# Shaping a nanobody against MarA, one variant at a time

The target is MarA, the multiple antibiotic resistance protein of Enterobacteriaceae, and the sequence used here may cover just one domain. The site is a mostly helical surface with a short loop, mixing hydrophobic and charged side chains.

Target sequence: MFKTEDIIDEISQWIDSNLHKPLKIEDVAARAGYSKWHLQRVFFQVKRISLGRYIRDRRLSRAAKDLVETNDTIMEIAFKYGF

Starting nanobody (VHH): EVQLQASGGGLVQAGGSLRLSCAASGRTSGIVLMAWFRQAPGKEREFVTAILWASGDSSYTDSVKGRFTISRDNAKNTVYLEMNSLKPEDTAVYYCATVAPKSKKGGSPYDKNVYWGQGTQVTVSS

In silico complex, binder last:
């Protein structure tokens, strides 16, 4: 039996695997069979952080790792993660 | 060239707290971010947290969220890592790092240099 928490956890894992791509709220919601409004409401209820803030925080973590660990330029990393 | 001096490590019992500092000196204009990484014996170095220098936005690896807080003092060119509710699995050498653009003589302004501190040992006993 799938619970709302399990669905949000799956969406979170999918977001983490797709941080280097455009992430439109509509596309994320469609993956779960949710409306855009319902996804944002339920995500906040489960994670206690907005979906937009969650994506931004994860992108910052990934960008910070890449800045330190790769030879990519600042501009390449900024483009990759939407900064 | 940027030099980083990390300090504040030590031995603490589980549940305890420590505050690490990382002071940057030298050519500190243009620092993009400062970050903390850690390396436990026999393991790969892992990302802990970072703070963007201009905005103050920060992020954390999942295992430390809610327990660790990064902050910056722009006047002192220093970042701090407050570590609370420490666990034995937090035992590691903690390294601070910073990223700055290369000088124009070293390449385009979007090329970068990474500078590392020496590390400070954190040991959490059970």
């Amino acid at each position: 039996m799938f619970k709302t928490e399990d669905i949000i956890d799956e969406i979170s894992q999918w977001i983490d695997s797709n941080l280097h791509k455009p992430l439109k709220i509509e596309d994320v919601a469609a993956r779960a069979g949710y409306s855009k409004w319902h996804l944002q409401r339920v995500f906040f209820q489960v994670k206690r952080i907005s979906l937009g803030r969650y994506i931004r925080d994860r992108r910052l973590s990934r960008a910070a790792k890449d800045l330190v660990e790769t030879n990519d330029t600042i501009m390449e990393i900024a483009f990759k993660y939407g900064f | 060239e940027v030099q980083l001096q990390a300090s504040g490590g030590g031995l603490v019992q589980a549940g305890g707290s420590l505050r690490l500092s990382c002071a940057a000196s030298g050519r500190t204009s243009g620092i993009v971010l400062m970050a903390w990484f850690r390396q436990a014996p026999g393991k790969e170095r892992e990302f802990v947290t970072a703070i963007l220098w201009a905005s103050g936005d920060s992020s954390y690896t999942d295992s430390v969220k809610g327990r660790f807080t990064i902050s910056r003092d722009n006047a002192k060119n220093t970042v701090y890592l407050e570590m609370n509710s420490l666990k034995p699995e937090d035992t590691a050498v903690y390294y601070c790092a910073t990223v700055a653009p290369k000088s124009k003589k070293g390449g385009s302004p979007y090329d970068k240099n990474v500078y590392w501190g020496q590390g400070t040992q954190v040991t959490v006993s059970s």

Residues are numbered sequentially along each chain, not by an antibody scheme. All structures and outcomes are computed rather than measured, so every statement about binding is a prediction.

Each variant is built from, and compared with, the best design so far, called the template. Substitutions are always in the nanobody, whose binding loops are CDR1, CDR2 and CDR3.

## 1. Leu33 to Val

Changing Leu33 to Val in CDR1 makes the modelled interaction much weaker. Leucine rests against the target's Ala64 and Leu67, whereas the shorter valine reaches only Leu67. The lost reach probably leaves a gap in the hydrophobic packing.

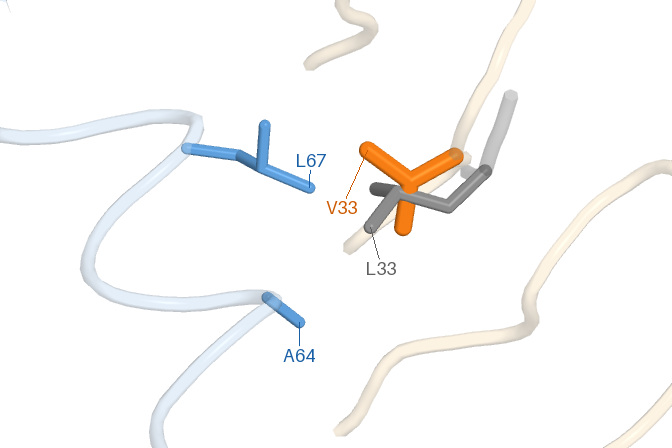
Leu33 to Val, with the old side chain in gray, the new one in orange, and target residues Ala64 and Leu67 in blue. Throughout, dashed lines are the polar contacts of just the one model drawn; the text counts only contacts that most of the models share.

## 2. Ser59 to His

Ser59 to His, in CDR2, is expected to reduce affinity sharply. Serine fits against the target's Asp57, Leu60 and Ser61, hydrogen bonding to Ser61. The variant cannot be placed reliably on the target, perhaps because a ring is too bulky for such a close approach.

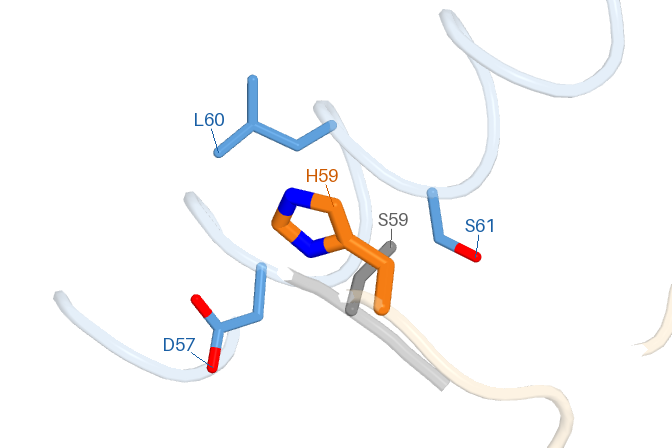
Ser59 to His, beside target residues Asp57, Leu60 and Ser61.

## 3. Leu33 to Phe, Pro101 to Ala, Lys105 to Ser

With Leu33 to Phe in CDR1, plus Pro101 to Ala and Lys105 to Ser in CDR3, the modelled interaction gets weaker. Phenylalanine keeps leucine's target partners, Ala64 and Leu67, while alanine only grazes the target's Ile74, where proline sat snugly. Position 105 makes no lasting contact either way. The nanobody's Val99 gains contact with Ile74, and the loss cannot be assigned to any one substitution.

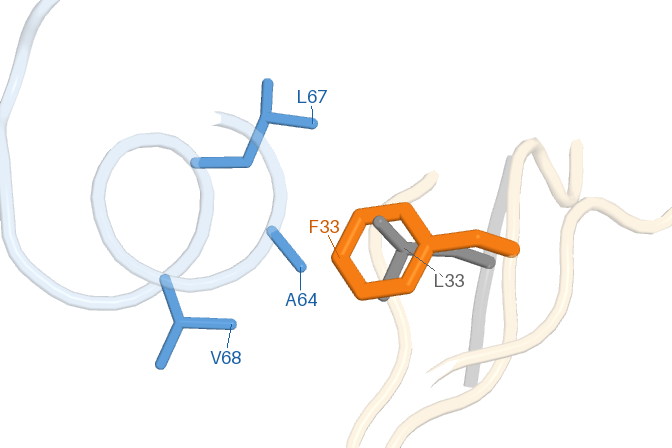
Leu33 to Phe, with target residues Ala64, Leu67 and Val68.

## 4. Tyr110 to Ala, Asp111 to Gly, Val114 to Ile

Together, the CDR3 substitutions Tyr110 to Ala, Asp111 to Gly and Val114 to Ile are expected to reduce affinity. Position 110 loses a backbone hydrogen bond with the target's Ile74 and its contact with Met75. Position 111 stays marginal, and isoleucine meets the target's Val68 as valine did. Glycine may loosen the loop, but the effects are not separated.

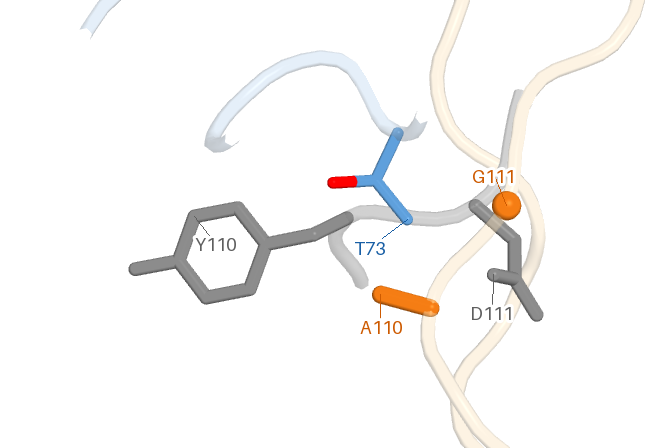
Tyr110 to Ala and Asp111 to Gly near target Thr73, with the old binder laid onto the new pose.

## 5. Leu52 to Asn, Ser59 to Asp, Tyr110 to Met

The modelled interaction for Leu52 to Asn and Ser59 to Asp in CDR2, combined with Tyr110 to Met, gets much weaker. Asparagine still meets the target's Leu60, but sets a polar group against a hydrophobic one. Aspartate gains a salt bridge to the target's Arg58 while sitting near its negatively charged Asp57. Methionine preserves tyrosine's contacts, so the CDR2 mismatches are the likelier causes.

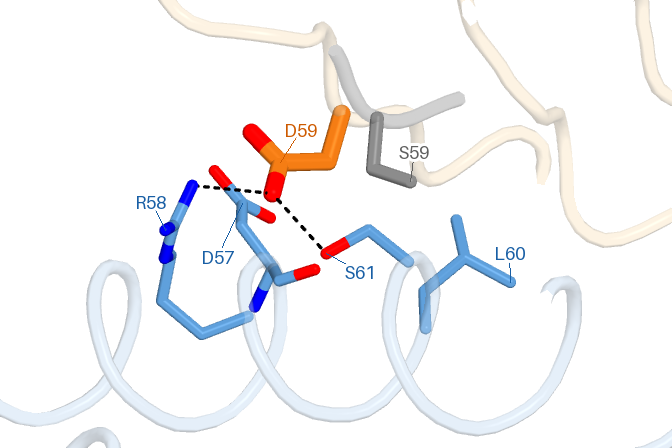
Ser59 to Asp, among target residues Asp57, Arg58, Leu60 and Ser61.

## 6. Lys112 to Met

On its own, Lys112 to Met in CDR3 is expected to reduce affinity greatly. Lysine lies along the target's Leu67 and Ile74 and hydrogen bonds to the backbone of Leu67, Thr70 and Asp72, where a helix gives way to a loop. Methionine cannot donate those bonds, which may be why the variant has no well-defined binding arrangement.

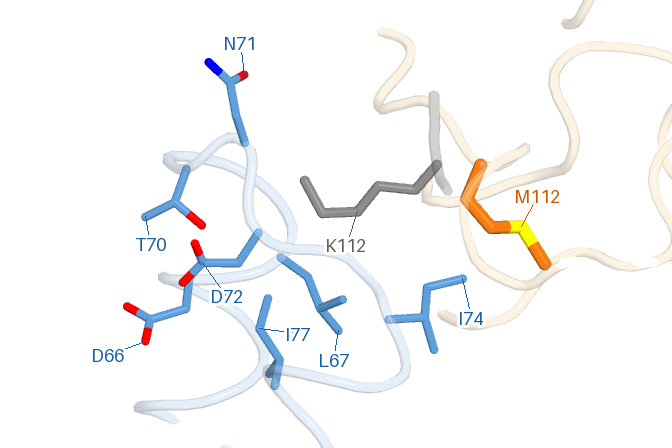
Lys112 to Met, laid onto the template's pose near target residues Leu67, Thr70, Asp72 and Ile74.

## 7. Ser59 to Asp, Tyr110 to Arg, Lys112 to Leu

Combining Ser59 to Asp, Tyr110 to Arg and Lys112 to Leu leaves the modelled interaction far weaker. The new contacts are too uncertain to read. Leucine lacks the amine that bonds to the target's backbone, a plausible cause, and aspartate may again be repelled by the target's Asp57.

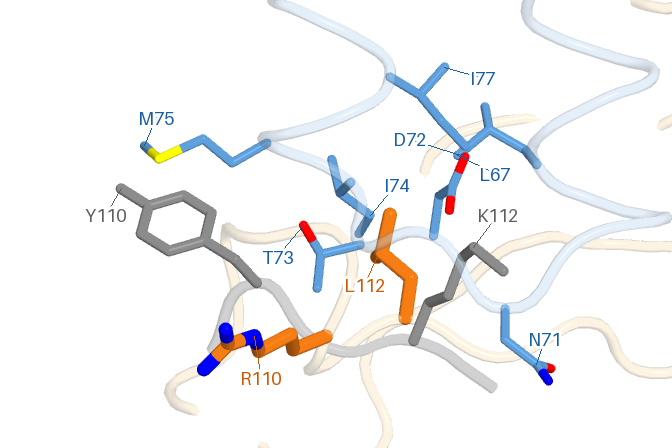
Lys112 to Leu and Tyr110 to Arg, laid onto the template's pose near target residues Leu67, Asp72, Ile74 and Met75.

## 8. Tyr110 to Arg

Tyr110 to Arg alone leaves predicted affinity about the same, and the starting design remains the template. Arginine makes no steady contact, giving up tyrosine's hold on the target's Ile74 and Met75. That hold appears dispensable, which points to the other substitutions in variant 7.

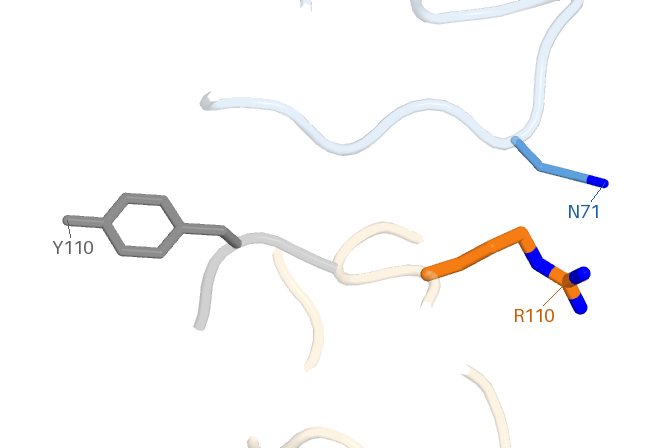
Tyr110 to Arg near target Asn71, with the old binder laid onto the new pose.

## 9. Leu52 to Tyr

With Leu52 to Tyr in CDR2, the modelled interaction gets stronger, and this variant becomes the template. Leucine touched only the target's Leu60. Tyrosine lies against both Leu60 and Ala64 and hydrogen bonds to their backbone, so a ring with a polar tip seems to suit this helix.

Nearby, the nanobody's Asp57 gains contact with target Leu60, and its Val99 with target Val68. Its Phe47 and Ser59 give up some contact with target Ser61.

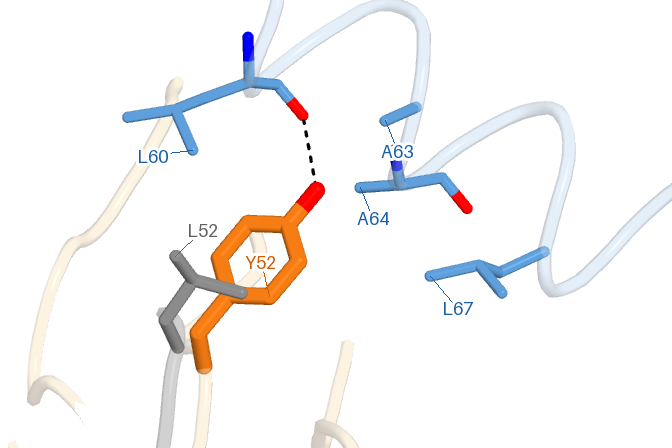
Leu52 to Tyr, against target residues Leu60, Ala63, Ala64 and Leu67.

## 10. Ala35 to Asp, Tyr52 to Trp, Lys112 to Phe

Ala35 to Asp in CDR1, with Tyr52 to Trp and Lys112 to Phe, is expected to reduce affinity steeply. Ala35 had no steady target contact, but the other changes remove the hydroxyl and amine suited to bonding with the target's backbone. No trustworthy complex emerges, so that explanation remains an inference.

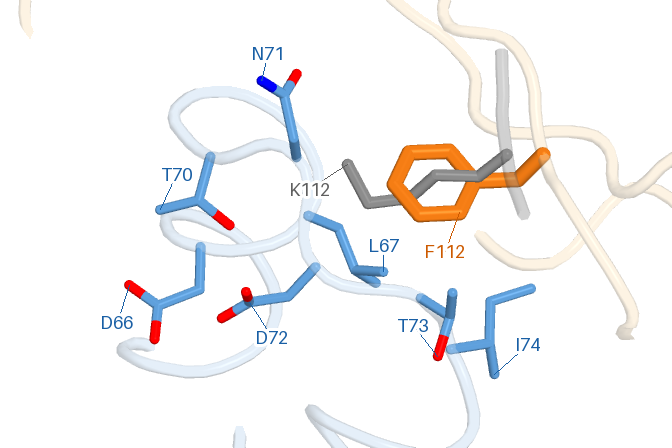
Lys112 to Phe, with target residues Leu67, Thr70, Asp72 and Ile74.

## 11. Leu33 to Met, Asp57 to Glu, Tyr110 to Ser

Leu33 to Met, Asp57 to Glu in CDR2 and Tyr110 to Ser are together expected to enhance affinity, and all are carried into the template. The nanobody's Asp57 formed a salt bridge with target Arg56, and the longer glutamate also reaches target Arg53. Methionine keeps the contacts with target Ala64 and Leu67, while serine gives up tyrosine's contacts and only brushes target Asn71.

The nanobody's Phe47 and Ser59 also recover their contacts with target Ser61. The extended charge pairing is an attractive explanation, though no variant isolates it.

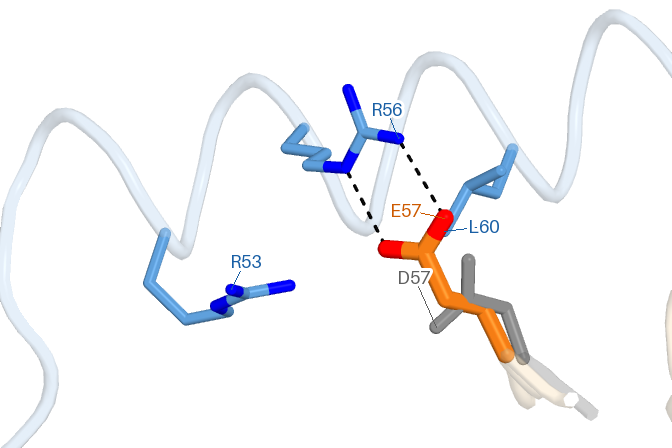
Asp57 to Glu, facing target residues Arg53, Arg56 and Leu60.

## 12. Val99 to Phe

After Val99 to Phe in CDR3, the modelled interaction gets much weaker. Valine nestles against the target's Leu67 and Val68, whereas the variant has no dependable placement. There is probably too little room for an aromatic ring.

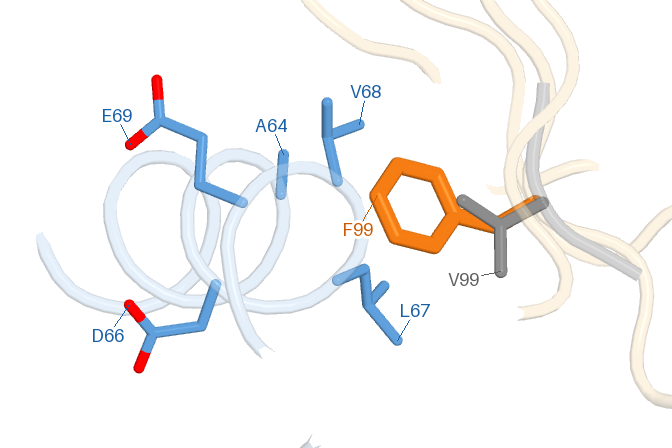
Val99 to Phe, laid onto the template's pose near target residues Ala64, Leu67 and Val68.

## 13. Tyr52 to Arg

Changing Tyr52 to Arg is expected to reduce affinity by a wide margin. Tyrosine covers the target's Leu60 and bonds to the helix backbone, while arginine's contacts cannot be established. Arginine can donate hydrogen bonds too, but its charge and flexibility likely suit this hydrophobic patch poorly.

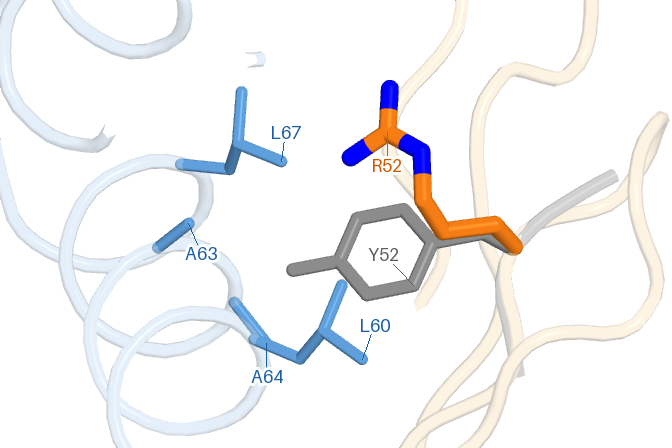
Tyr52 to Arg, laid onto the template's pose near target residues Leu60, Ala63, Ala64 and Leu67.

## 14. Tyr52 to Arg, Ser59 to Thr, Lys112 to Arg

Tyr52 to Arg, Ser59 to Thr and Lys112 to Arg make the modelled interaction far weaker. Each original residue hydrogen bonds to the target, and the new arrangement is unresolved. Since arginine at 52 is damaging alone, this says little about the more conservative substitutions.

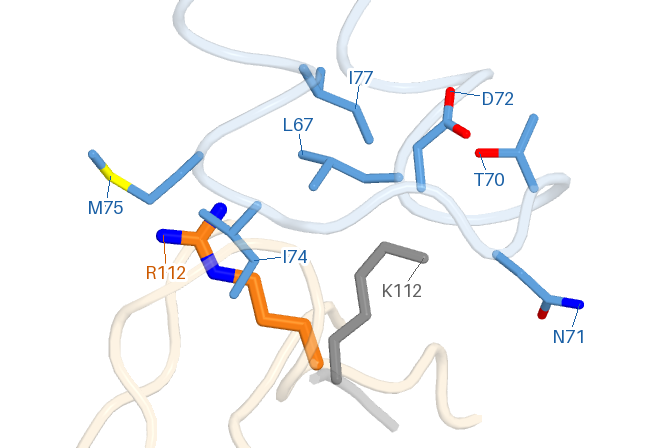
Lys112 to Arg, laid onto the template's pose near target residues Leu67, Thr70, Asp72 and Ile74.

## 15. Tyr52 to Glu, Ser59 to Asn, Asp111 to Glu

A variant with Tyr52 to Glu, Ser59 to Asn and Asp111 to Glu is expected to have greatly reduced affinity. In the template, Asp111 now touches the target's Thr73 and bonds to the backbone of Ile74, so every change disturbs a hydrogen-bonding position. The new geometry is uncertain, though a charge beside target Leu60 may be costly.

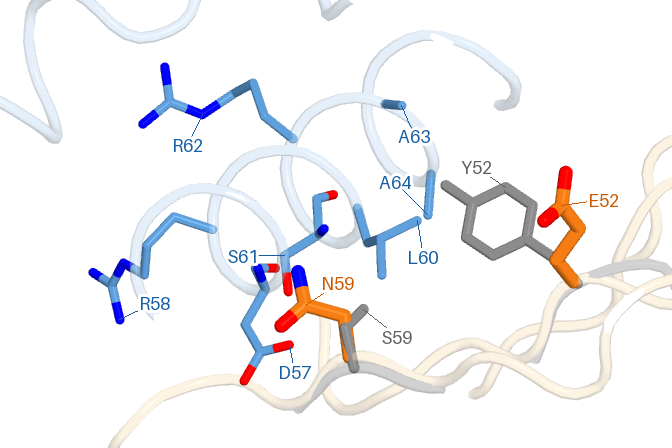
Ser59 to Asn and Tyr52 to Glu, laid onto the template's pose near target residues Asp57, Leu60, Ser61 and Ala64.

## 16. Val114 to Phe

Val114 to Phe, in CDR3, weakens the modelled interaction severely. Valine shares the target's Val68 with the nanobody's Phe37, Val99 and Trp116. The variant cannot be positioned with confidence, plausibly because another ring overfills this cluster.

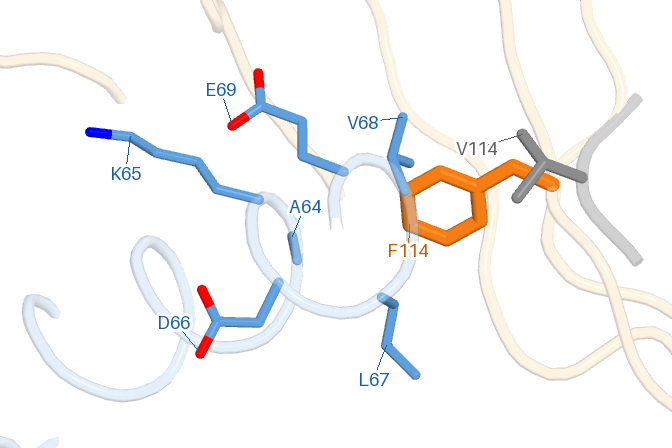
Val114 to Phe, laid onto the template's pose near target residues Leu67, Val68 and Glu69.

## 17. Met33 to Thr, Ala50 to Val, Tyr52 to Ile

When Met33 to Thr joins Ala50 to Val and Tyr52 to Ile in CDR2, the modelled interaction gets much weaker. All the original residues lie by the target's Ala64, with Ala50 only skimming it. No reliable new contacts are available, but threonine shortens the reach, valine adds bulk and isoleucine lacks a hydroxyl, and any of these could contribute.

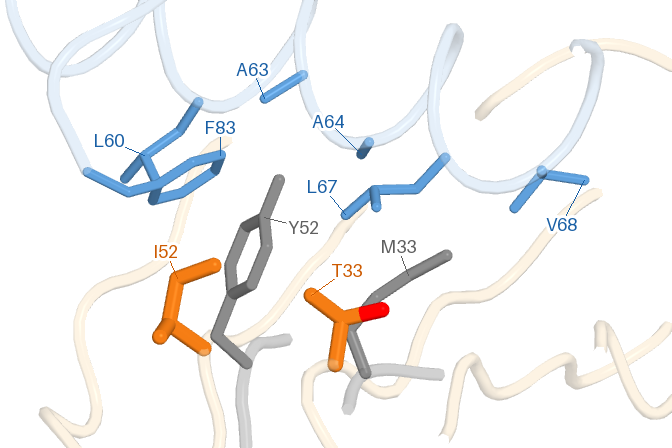
Tyr52 to Ile and Met33 to Thr, with target residues Leu60, Ala64 and Leu67.

## 18. Ser59 to Met, Pro109 to Gln, Lys112 to His

Ser59 to Met, with Pro109 to Gln and Lys112 to His in CDR3, is expected to reduce affinity heavily. Pro109 makes only glancing contact with the target's Asn71, whereas Ser59 and Lys112 both hydrogen bond to the target. The complex is poorly defined, but the result echoes the single substitutions at 59 and 112.

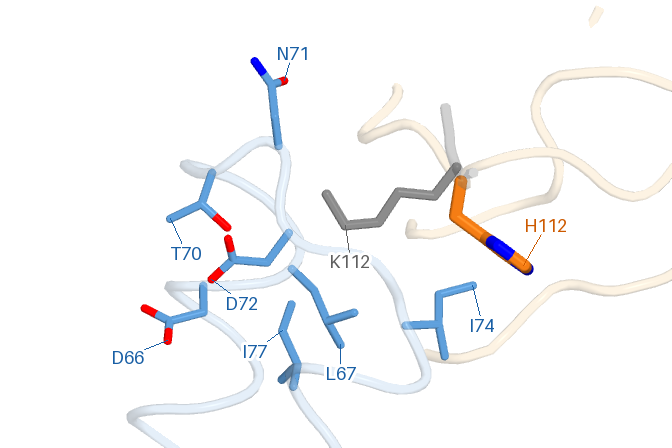
Lys112 to His, laid onto the template's pose near target residues Leu67, Thr70, Asp72 and Ile74.

## 19. Pro101 to Ala

With Pro101 to Ala, the modelled interaction is essentially unchanged, and the template keeps proline. Alanine loses most of the contact with the target's Ile74, apparently at little cost. This hints that the loss in variant 3 arose elsewhere, perhaps from phenylalanine at 33, although the template was different then.

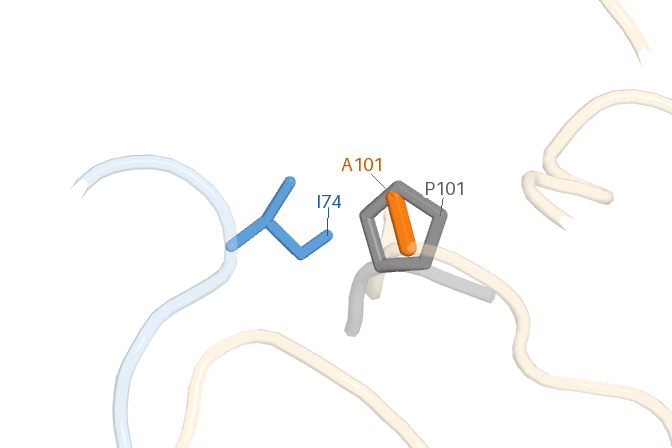
Pro101 to Ala, next to target Ile74.

## The final design and what MarA wants

The best design is variant 11, which carries Leu33 to Met, Leu52 to Tyr, Asp57 to Glu and Tyr110 to Ser. Its modelled interaction is much stronger than that of the starting design, and its interface is predicted with confidence.

Final sequence: EVQLQASGGGLVQAGGSLRLSCAASGRTSGIVMMAWFRQAPGKEREFVTAIYWASGESSYTDSVKGRFTISRDNAKNTVYLEMNSLKPEDTAVYYCATVAPKSKKGGSPSDKNVYWGQGTQVTVSS

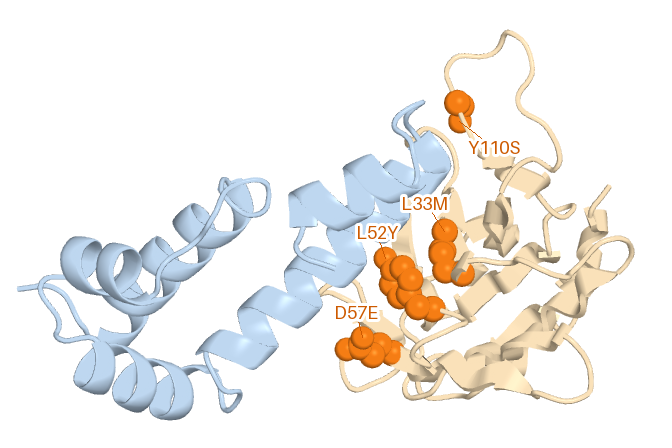
The final complex, with the target in pale blue, the nanobody in pale orange and the side chains that differ from the start as orange spheres.

The predictions favor well-placed hydrogen bonds to the target's backbone. The nanobody supplies them through an aromatic Tyr52 at target Leu60 and Ala64, a small Ser59 at target Ser61, and the amine of Lys112 where the helix ends. Acidic residues complement the target's arginines, with the nanobody's Glu57 facing Arg53 and Arg56, and its untested Asp62 facing Arg58.

Around the target's Ala64, Leu67 and Val68, the predictions favor hydrophobic side chains of matching size: methionine or leucine at nanobody position 33 and compact valines at 99 and 114, backed by framework Phe37, Phe47 and Trp116. Positions 101 and 110 appear more forgiving.

The changes they disfavor are a shorter side chain at 33, a charge at 52, bulk at 59, phenylalanine at 99 or 114, and loss of the lysine at 112.